The starting design was a 93-residue minibinder that sat with its second and third helices against the β-strands of its target, a PqqD family protein from Chloroflexota. All structures and effects on binding described here were computed from predicted interfaces, and none was measured.

Target sequence: MDEETILKQVDSVTYEVVAGEAILIDMETGTYFSLNDTGTVFWEALDGRTPLGDIAAQIAETYNDKAANFVGELSILADTAADDDPEIVQEHLAALAAAYGVDEEMAARYLDELQSGYRPEKADEIIADLGVDEELVLSDLADLAEEMLAEKLITVVA

Starting design: SSSSLSEVLSRPEVRRLFEEIEDLIEEAEARAEELGLTDEDIEKLDRSFIPVVLYLARRQGIITDEEFDELVEEIPGVEGRFLSGRPLRNFLQ

Predicted starting complex, target first:
């Protein structure tokens, strides 16, 4: 399956998103399936008009923007950390890590790297470390799409 | 199993999960009418909501993974279906 493939949801499949995860029911067989949060975003993007490669690019952009935003906020904390009470710095670090779903120990290591190296280079390295490669996203979505095809949840339009 | 399907489905916290999927049930029933499903097919569909509720119960910690596996196997007419509710792929952690 390649990046130009266009997919759509099969009409006889109904679904509801519960706590960010889709539950699908094939109305013709009575079989149901569940998707995690990422699979749900992919499922909801299958509109019969958007190429698989464009969906992969949109998902990758979302993840990479989130990584960039996290690093931007972490850089601000790094700028003020030397002047602040260490206990206050730790509170801000923990809150930031929780807000972005980043492991707190990992966030602490990233903060130390931002304080000890050339800031623009270190920021770019951390963004790349937290982000995703669009071609890997495409490969993983293609694999998921093949599974959905096998279960007759989606169909190829083009 | 130390718990039967009937006992688990009677628990108030499990019964409330049917309310959480009320929109799914209503949509599925409306779609069944649009598709012209037989009464027999509609009864089969209605039974499929039980495994969905059990899946939600496991996800919320109301029942264990072992209890879920045992209870789903006890549901009549669920043969040949993949009803564990496993995500098709755990994508992008």

In helix 2, the binder's Leu24 lay against target Thr14, Tyr15, Glu16, Ile23 and Ile25, while Ala28, Arg31 and Leu35 surrounded target Met27. In helix 3, Phe49, Pro51, Val52 and Leu56 covered target Val18, Ile23, Ile25 and Tyr32, and Arg59 formed a salt bridge with target Glu21. Every change below was made to the binder, each time in the best design so far, called the parent.

Design 1 combined Glu27Tyr, Ser48Asn and Phe91Ser and was predicted to bind much more weakly than the starting design. The original residues had only grazed the target: Glu27 at Thr14, Ser48 at Gly30 and Tyr32, and Phe91 at Thr38. The variant could not be placed with confidence, and such light contacts did not explain so large a loss.

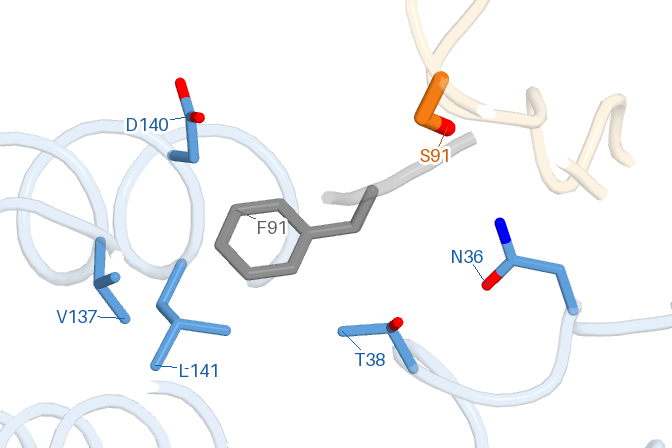
Phe91Ser near target Thr38, Val137 and Asp140, with the variant laid onto the parent's pose, the old side chain in gray, the new in orange and target residues in blue. In every panel, a dashed line is a polar contact in that particular model; only those that persist from model to model count as bonds in the text.

Design 2 carried Ala28Phe, Gly85Lys, Arg86Asp and Leu92Phe. Predicted binding weakened, and no reliable pose emerged. Ala28 had rested against target Met27, where a phenyl ring may have been too bulky. In the binder's C-terminal loop, Leu92 had brushed target Tyr63, while Gly85 and Arg86 had lacked stable contacts.

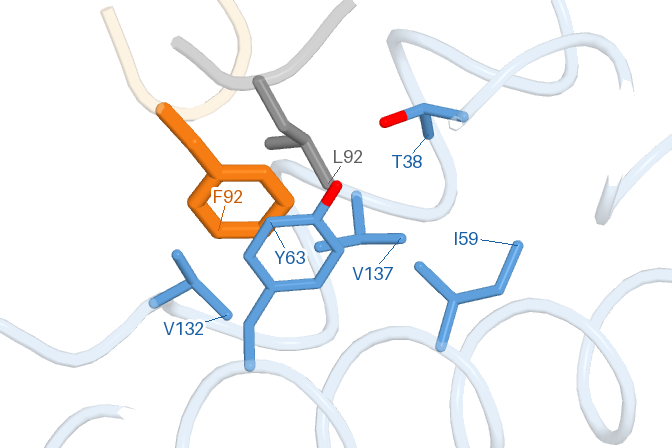
Leu92Phe with target Thr38, Tyr63 and Val137.

With Leu35Glu, Leu88Gln and Asn90Arg, design 3 was expected to bind more weakly, and its placement was uncertain. Of the replaced residues, only Leu35 had made steady contact, against target Met27. A carboxylate is a poor partner for methionine's nonpolar side chain, which may have contributed.

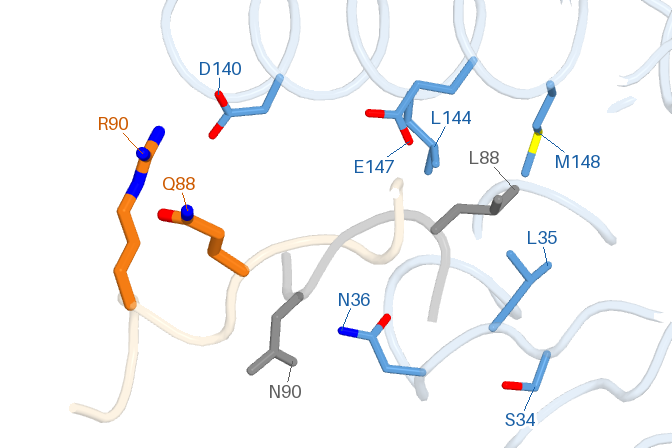
Leu88Gln and Asn90Arg near target Asn36, Asp140 and Leu144, with the variant laid onto the parent's pose.

Design 4 introduced Phe82His and Leu83Phe into the binder's strand and was predicted to bind more tightly, becoming the parent. Position 82 exchanged a glancing contact with target Tyr32 for one with Ser34. Leu83 had had no steady partner, whereas Phe83 lay against target Phe33 and Ser34, plausibly helped by its broad aromatic face. Elsewhere, the binder's Arg31 gained a hydrogen bond to target Thr14, and Arg86 a salt bridge with target Glu147.

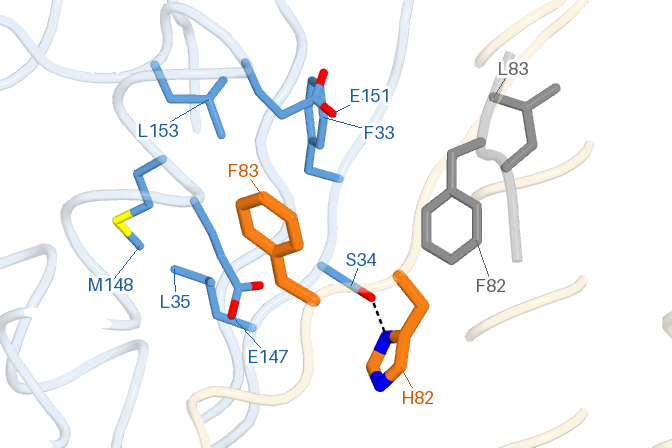
Leu83Phe and Phe82His beside target Phe33, Ser34 and Leu35, with the old binder laid onto the new pose.

Leu24Val, Ala32Ser, Arg86Gly and Phe91Ser gave design 5 weaker predicted binding and no dependable pose. Valine has a shorter reach than leucine and may have underfilled the site around target Ile23 and Ile25. Glycine also could not keep the salt bridge to target Glu147, and serine removed the ring that had met target Tyr63. Ala32 had only skimmed target Met27.

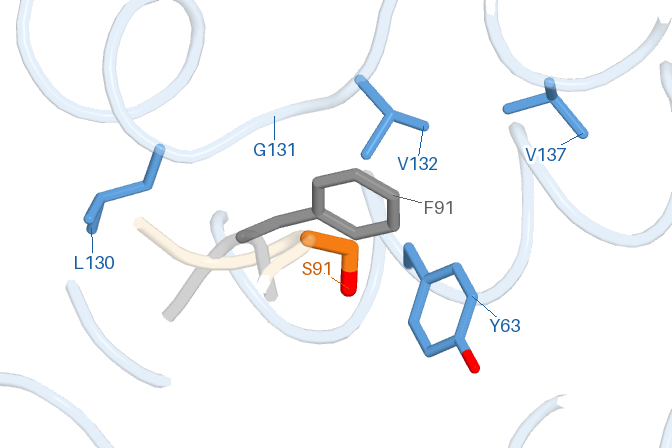
Phe91Ser with target Tyr63, Leu130 and Val137.

Design 6 paired Ala28Asp with Phe83Lys and was predicted to bind more weakly. Both changes put a charge where a nonpolar side chain had met the target, at Met27 and Phe33 respectively. Burying either charge could have been costly, although no trustworthy pose was available to show this.

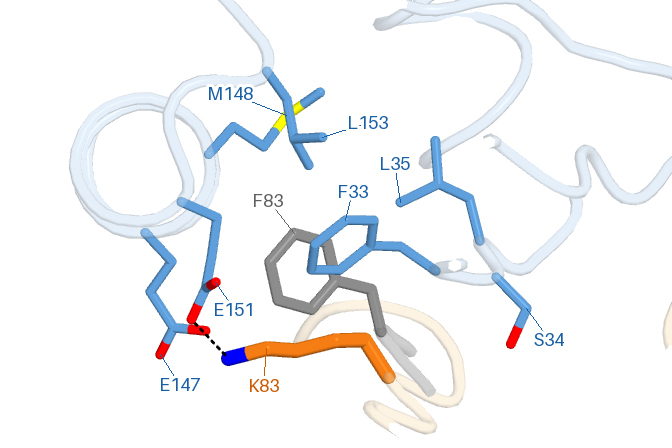
Phe83Lys with target Phe33, Leu35 and Glu151.

For design 7, which contained Asp23His, Leu37Ile and Phe49Tyr, the prediction was weaker binding with an unresolved pose. Asp23 had been uncomfortably close to the like charge of target Glu16, and Leu37 had just reached target Met27. Any relief from removing the charge may have been outweighed by adding a hydroxyl at position 49, next to target Ile25.

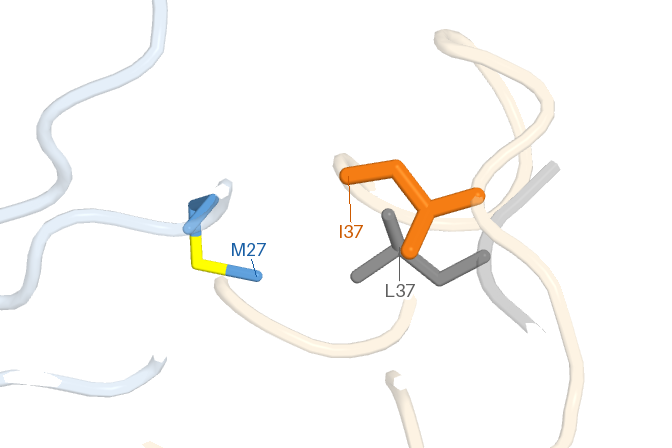
Leu37Ile beside target Met27, with the variant laid onto the parent's pose.

Design 8 brought together Asp23Ser, Arg59Lys, Leu88Ile and Phe91Tyr, and its predicted binding was weaker. Locally, the changes looked reasonable. Ser23 replaced the repulsion from target Glu16 with a hydrogen bond, Lys59 kept the salt bridge to target Glu21, Ile88 stayed on target Thr38, and Tyr91 hydrogen-bonded to target Asp140. However, the binder's Leu24 lost its backbone hydrogen bond to target Glu16 and its contact with Ile23, suggesting that helix 2 was less well seated.

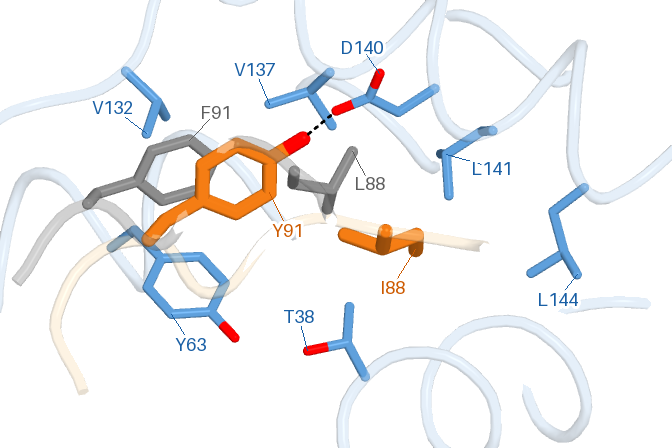
Phe91Tyr and Leu88Ile among target Thr38, Tyr63, Val137 and Asp140.

Design 9, with Ala28Val, Ser48Thr and Pro87Glu, was predicted to bind far more tightly and became the parent. Where Ala28 had reached only target Met27, Val28 also met Thr14 and Ile25. Thr48 turned marginal contacts into a hydrogen bond with the backbone of target Gly30 and packing against Tyr32. Glu87 merely brushed target Asn36 and Thr38. The modest extra bulk at positions 28 and 48 probably filled gaps, although neither change was tested alone.

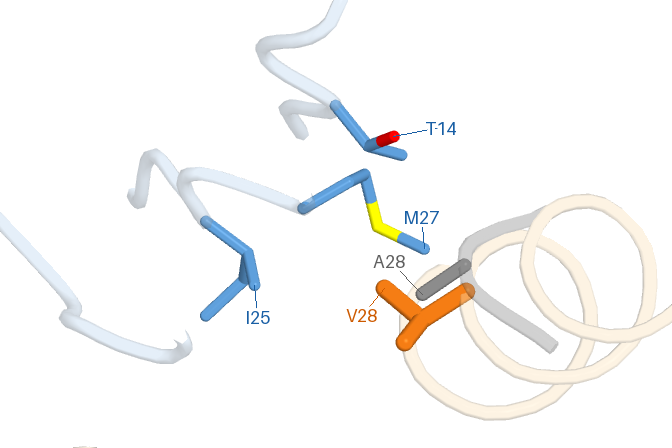
Ala28Val against target Thr14, Ile25 and Met27.

Design 10 made the changes Glu27Gly, Val28Ile and Leu88Gln. Its predicted affinity fell sharply. Ile28 kept the partners of valine, but Gly27 gave up most of the contact with target Thr14 and may have destabilized its helix. Gln88 left target Thr38, Tyr63 and Val137 for Leu35, Asn36 and Leu144. Despite its new hydrogen bonds to target Asn36, the binder lost backbone bonds from Leu24 to target Glu16 and from Phe83 to target Ser34, which may have mattered more.

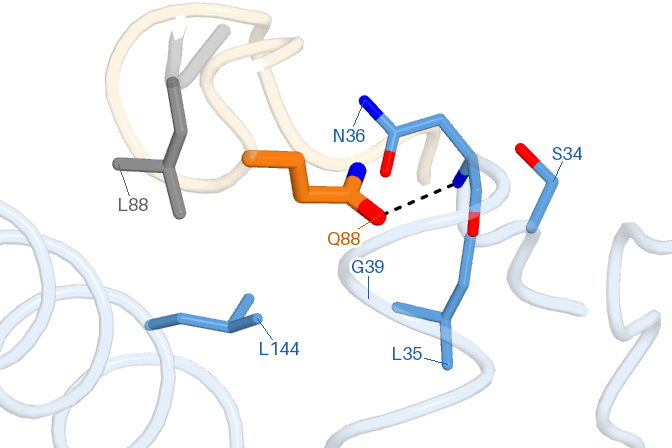
Leu88Gln near target Leu35, Asn36 and Leu144, with the old binder laid onto the new pose.

Leu24Val and His82Phe left design 11 predicted to bind much more weakly, without a credible pose. In the parent, His82 had hydrogen-bonded to target Ser34, which a phenylalanine side chain cannot do. Shortening Leu24 had now accompanied a loss twice, consistent with a need for leucine's reach toward target Ile23 and Ile25, though other changes were present both times.

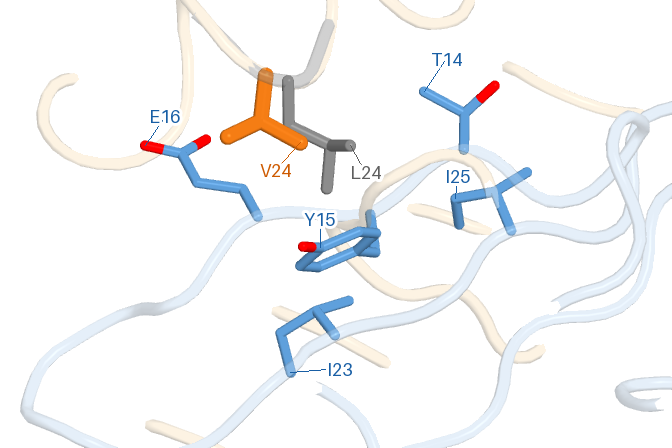
Leu24Val with target Thr14, Glu16, Ile23 and Ile25, with the variant laid onto the parent's pose.

Design 12 contained Phe83Met, Phe91Glu, Leu92Asn and Gln93Leu and was predicted to bind about as well as the parent, which was retained. Phe83 had nestled among target Phe33, Leu35, Glu147, Glu151 and Leu153, yet Met83 had no steady partner. Positions 91 and 92 let go of target Lys66 and Leu130, and Leu93 only grazed target Tyr63. The contacts did not explain why these losses were tolerated.

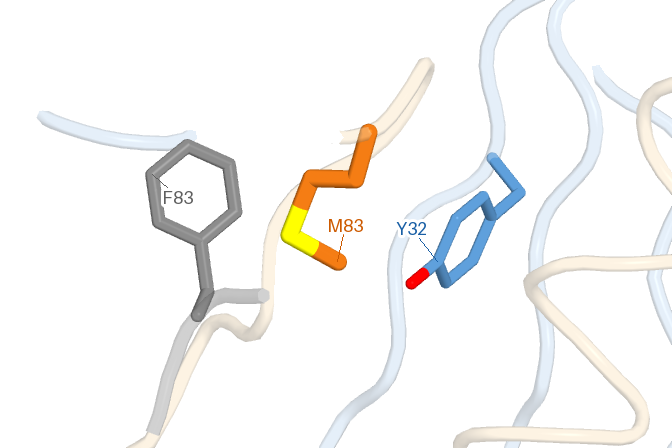
Phe83Met with target Tyr32, with the old binder laid onto the new pose.

Ser6Glu, Asn90Arg and Phe91Tyr made little difference to predicted binding in design 13 and were not kept. Position 6 stayed clear of the target, and Arg90 made only faint contact near target Asp129. The ring at position 91 moved from target Lys66 to Gly101, Val102 and Leu130, apparently trading one peripheral site for another.

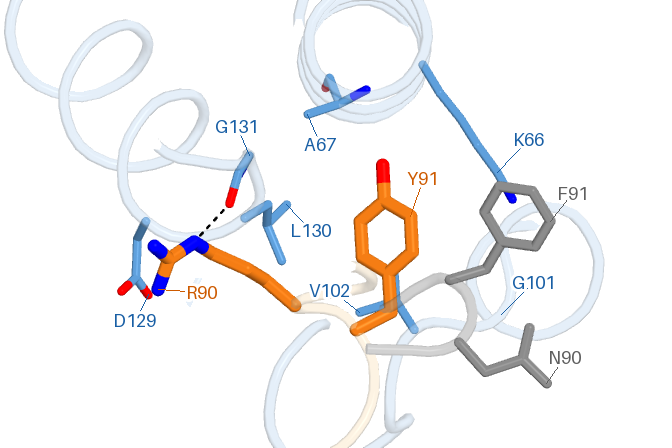
Phe91Tyr and Asn90Arg near target Lys66, Val102 and Leu130, with the old binder laid onto the new pose.

Design 14 combined Pro51Ala, Gly85Tyr, Leu88Asp and Phe91Tyr. It was predicted to bind more tightly and became the parent. Tyr85 kept glycine's backbone hydrogen bond to target Asn36 and added a ring against Thr38, Asp140, Leu141 and Leu144, a plausible source of the gain. Ala51 still met target Tyr32, and alanine generally suits a helix better than proline. Asp88 lost leucine's contacts and Tyr91 scarcely reached target Leu130, while the binder's Arg89 gained a salt bridge with target Asp140.

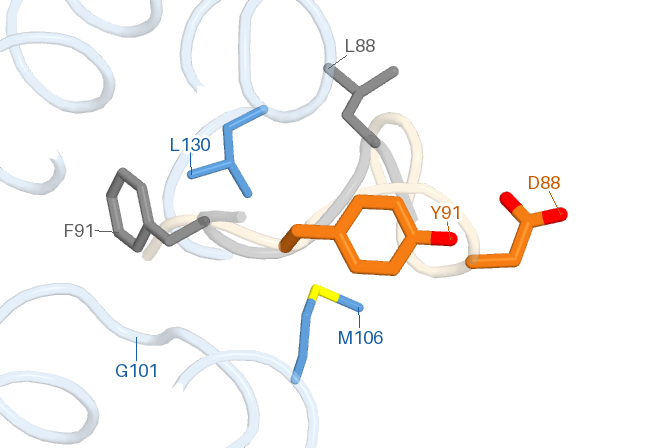
Phe91Tyr and Leu88Asp with target Gly101, Met106 and Leu130, with the old binder laid onto the new pose.

In design 15, Asp46Glu and Asn90Arg left predicted binding essentially unchanged, and the parent stood. Neither acid at position 46 engaged the target. Asn90 had only skimmed target Asp37 and Tyr63, and Arg90 found no lasting partner, so little was at stake at either site.

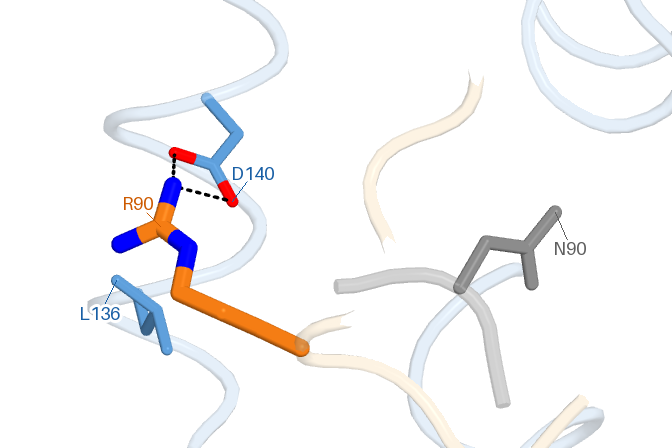
Asn90Arg near target Leu136 and Asp140, with the old binder laid onto the new pose.

Design 16 carried Lys44Glu, Val52Ala, Glu87Val and Leu92Ile and was predicted to bind more weakly. Glu44 lost lysine's hydrogen bond to the backbone of target Thr29, as expected of a side chain with no donor. Ala52 hardly reached target Ile23 and Tyr32, which valine had covered. Val87 remained marginal, and Ile92 loosened the contact with target Leu130. The losses in helix 3 offered the likeliest explanation.

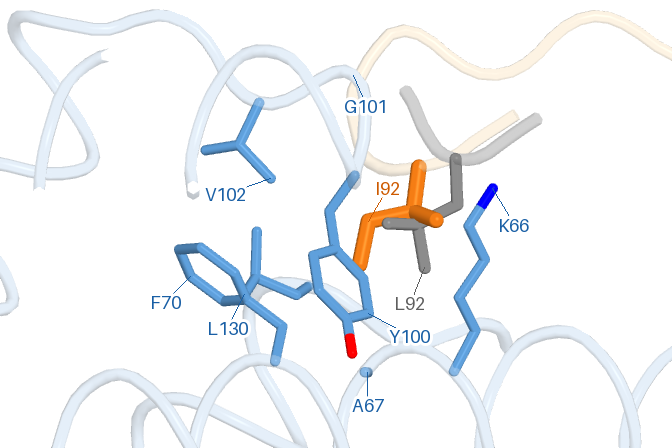
Leu92Ile with target Lys66, Val102 and Leu130.

Design 14 was the best overall, with a confidently modelled interface and much tighter predicted binding than the start. It had accumulated Ala28Val, Ser48Thr, Pro51Ala, Phe82His, Leu83Phe, Gly85Tyr, Pro87Glu, Leu88Asp and Phe91Tyr.

Best design: SSSSLSEVLSRPEVRRLFEEIEDLIEEVEARAEELGLTDEDIEKLDRTFIAVVLYLARRQGIITDEEFDELVEEIPGVEGRHFSYREDRNYLQ

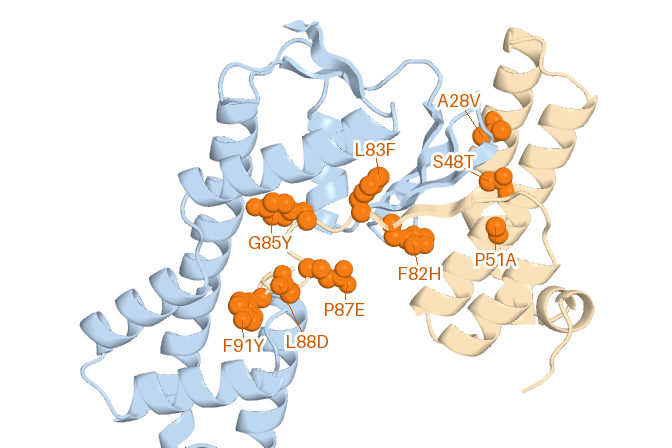
The whole final complex, with the target in pale blue, the binder in pale orange and side chains that differ from the start as orange spheres.

Although changes were always tested in groups, the predictions favored closely fitted nonpolar side chains over target Thr14, Ile23, Ile25, Met27 and Tyr32, supplied by the binder's Leu24, Val28, Leu35, Phe49 and Val52. Beside these, they favored donors at binder positions 31, 44 and 48 to meet the target backbone, and a positive charge at 59 for target Glu21. The binder's strand paired with the target backbone from Tyr32 to Asn36, with His82 hydrogen-bonding to target Ser34. Aromatic rings at binder positions 83 and 85 covered target Phe33 and the helix bearing Leu141 and Leu144, although one design tolerated methionine at 83.

The predictions argued against shortening the binder's Leu24 or Val52, placing a ring at 28, putting a charge at 28 or 35 or a lysine at 83, and reversing the charge at 44. Binder positions 90 to 93 offered little consistent gain, and new peripheral contacts did not appear to compensate for disturbing the backbone hydrogen bonds to the target's strands.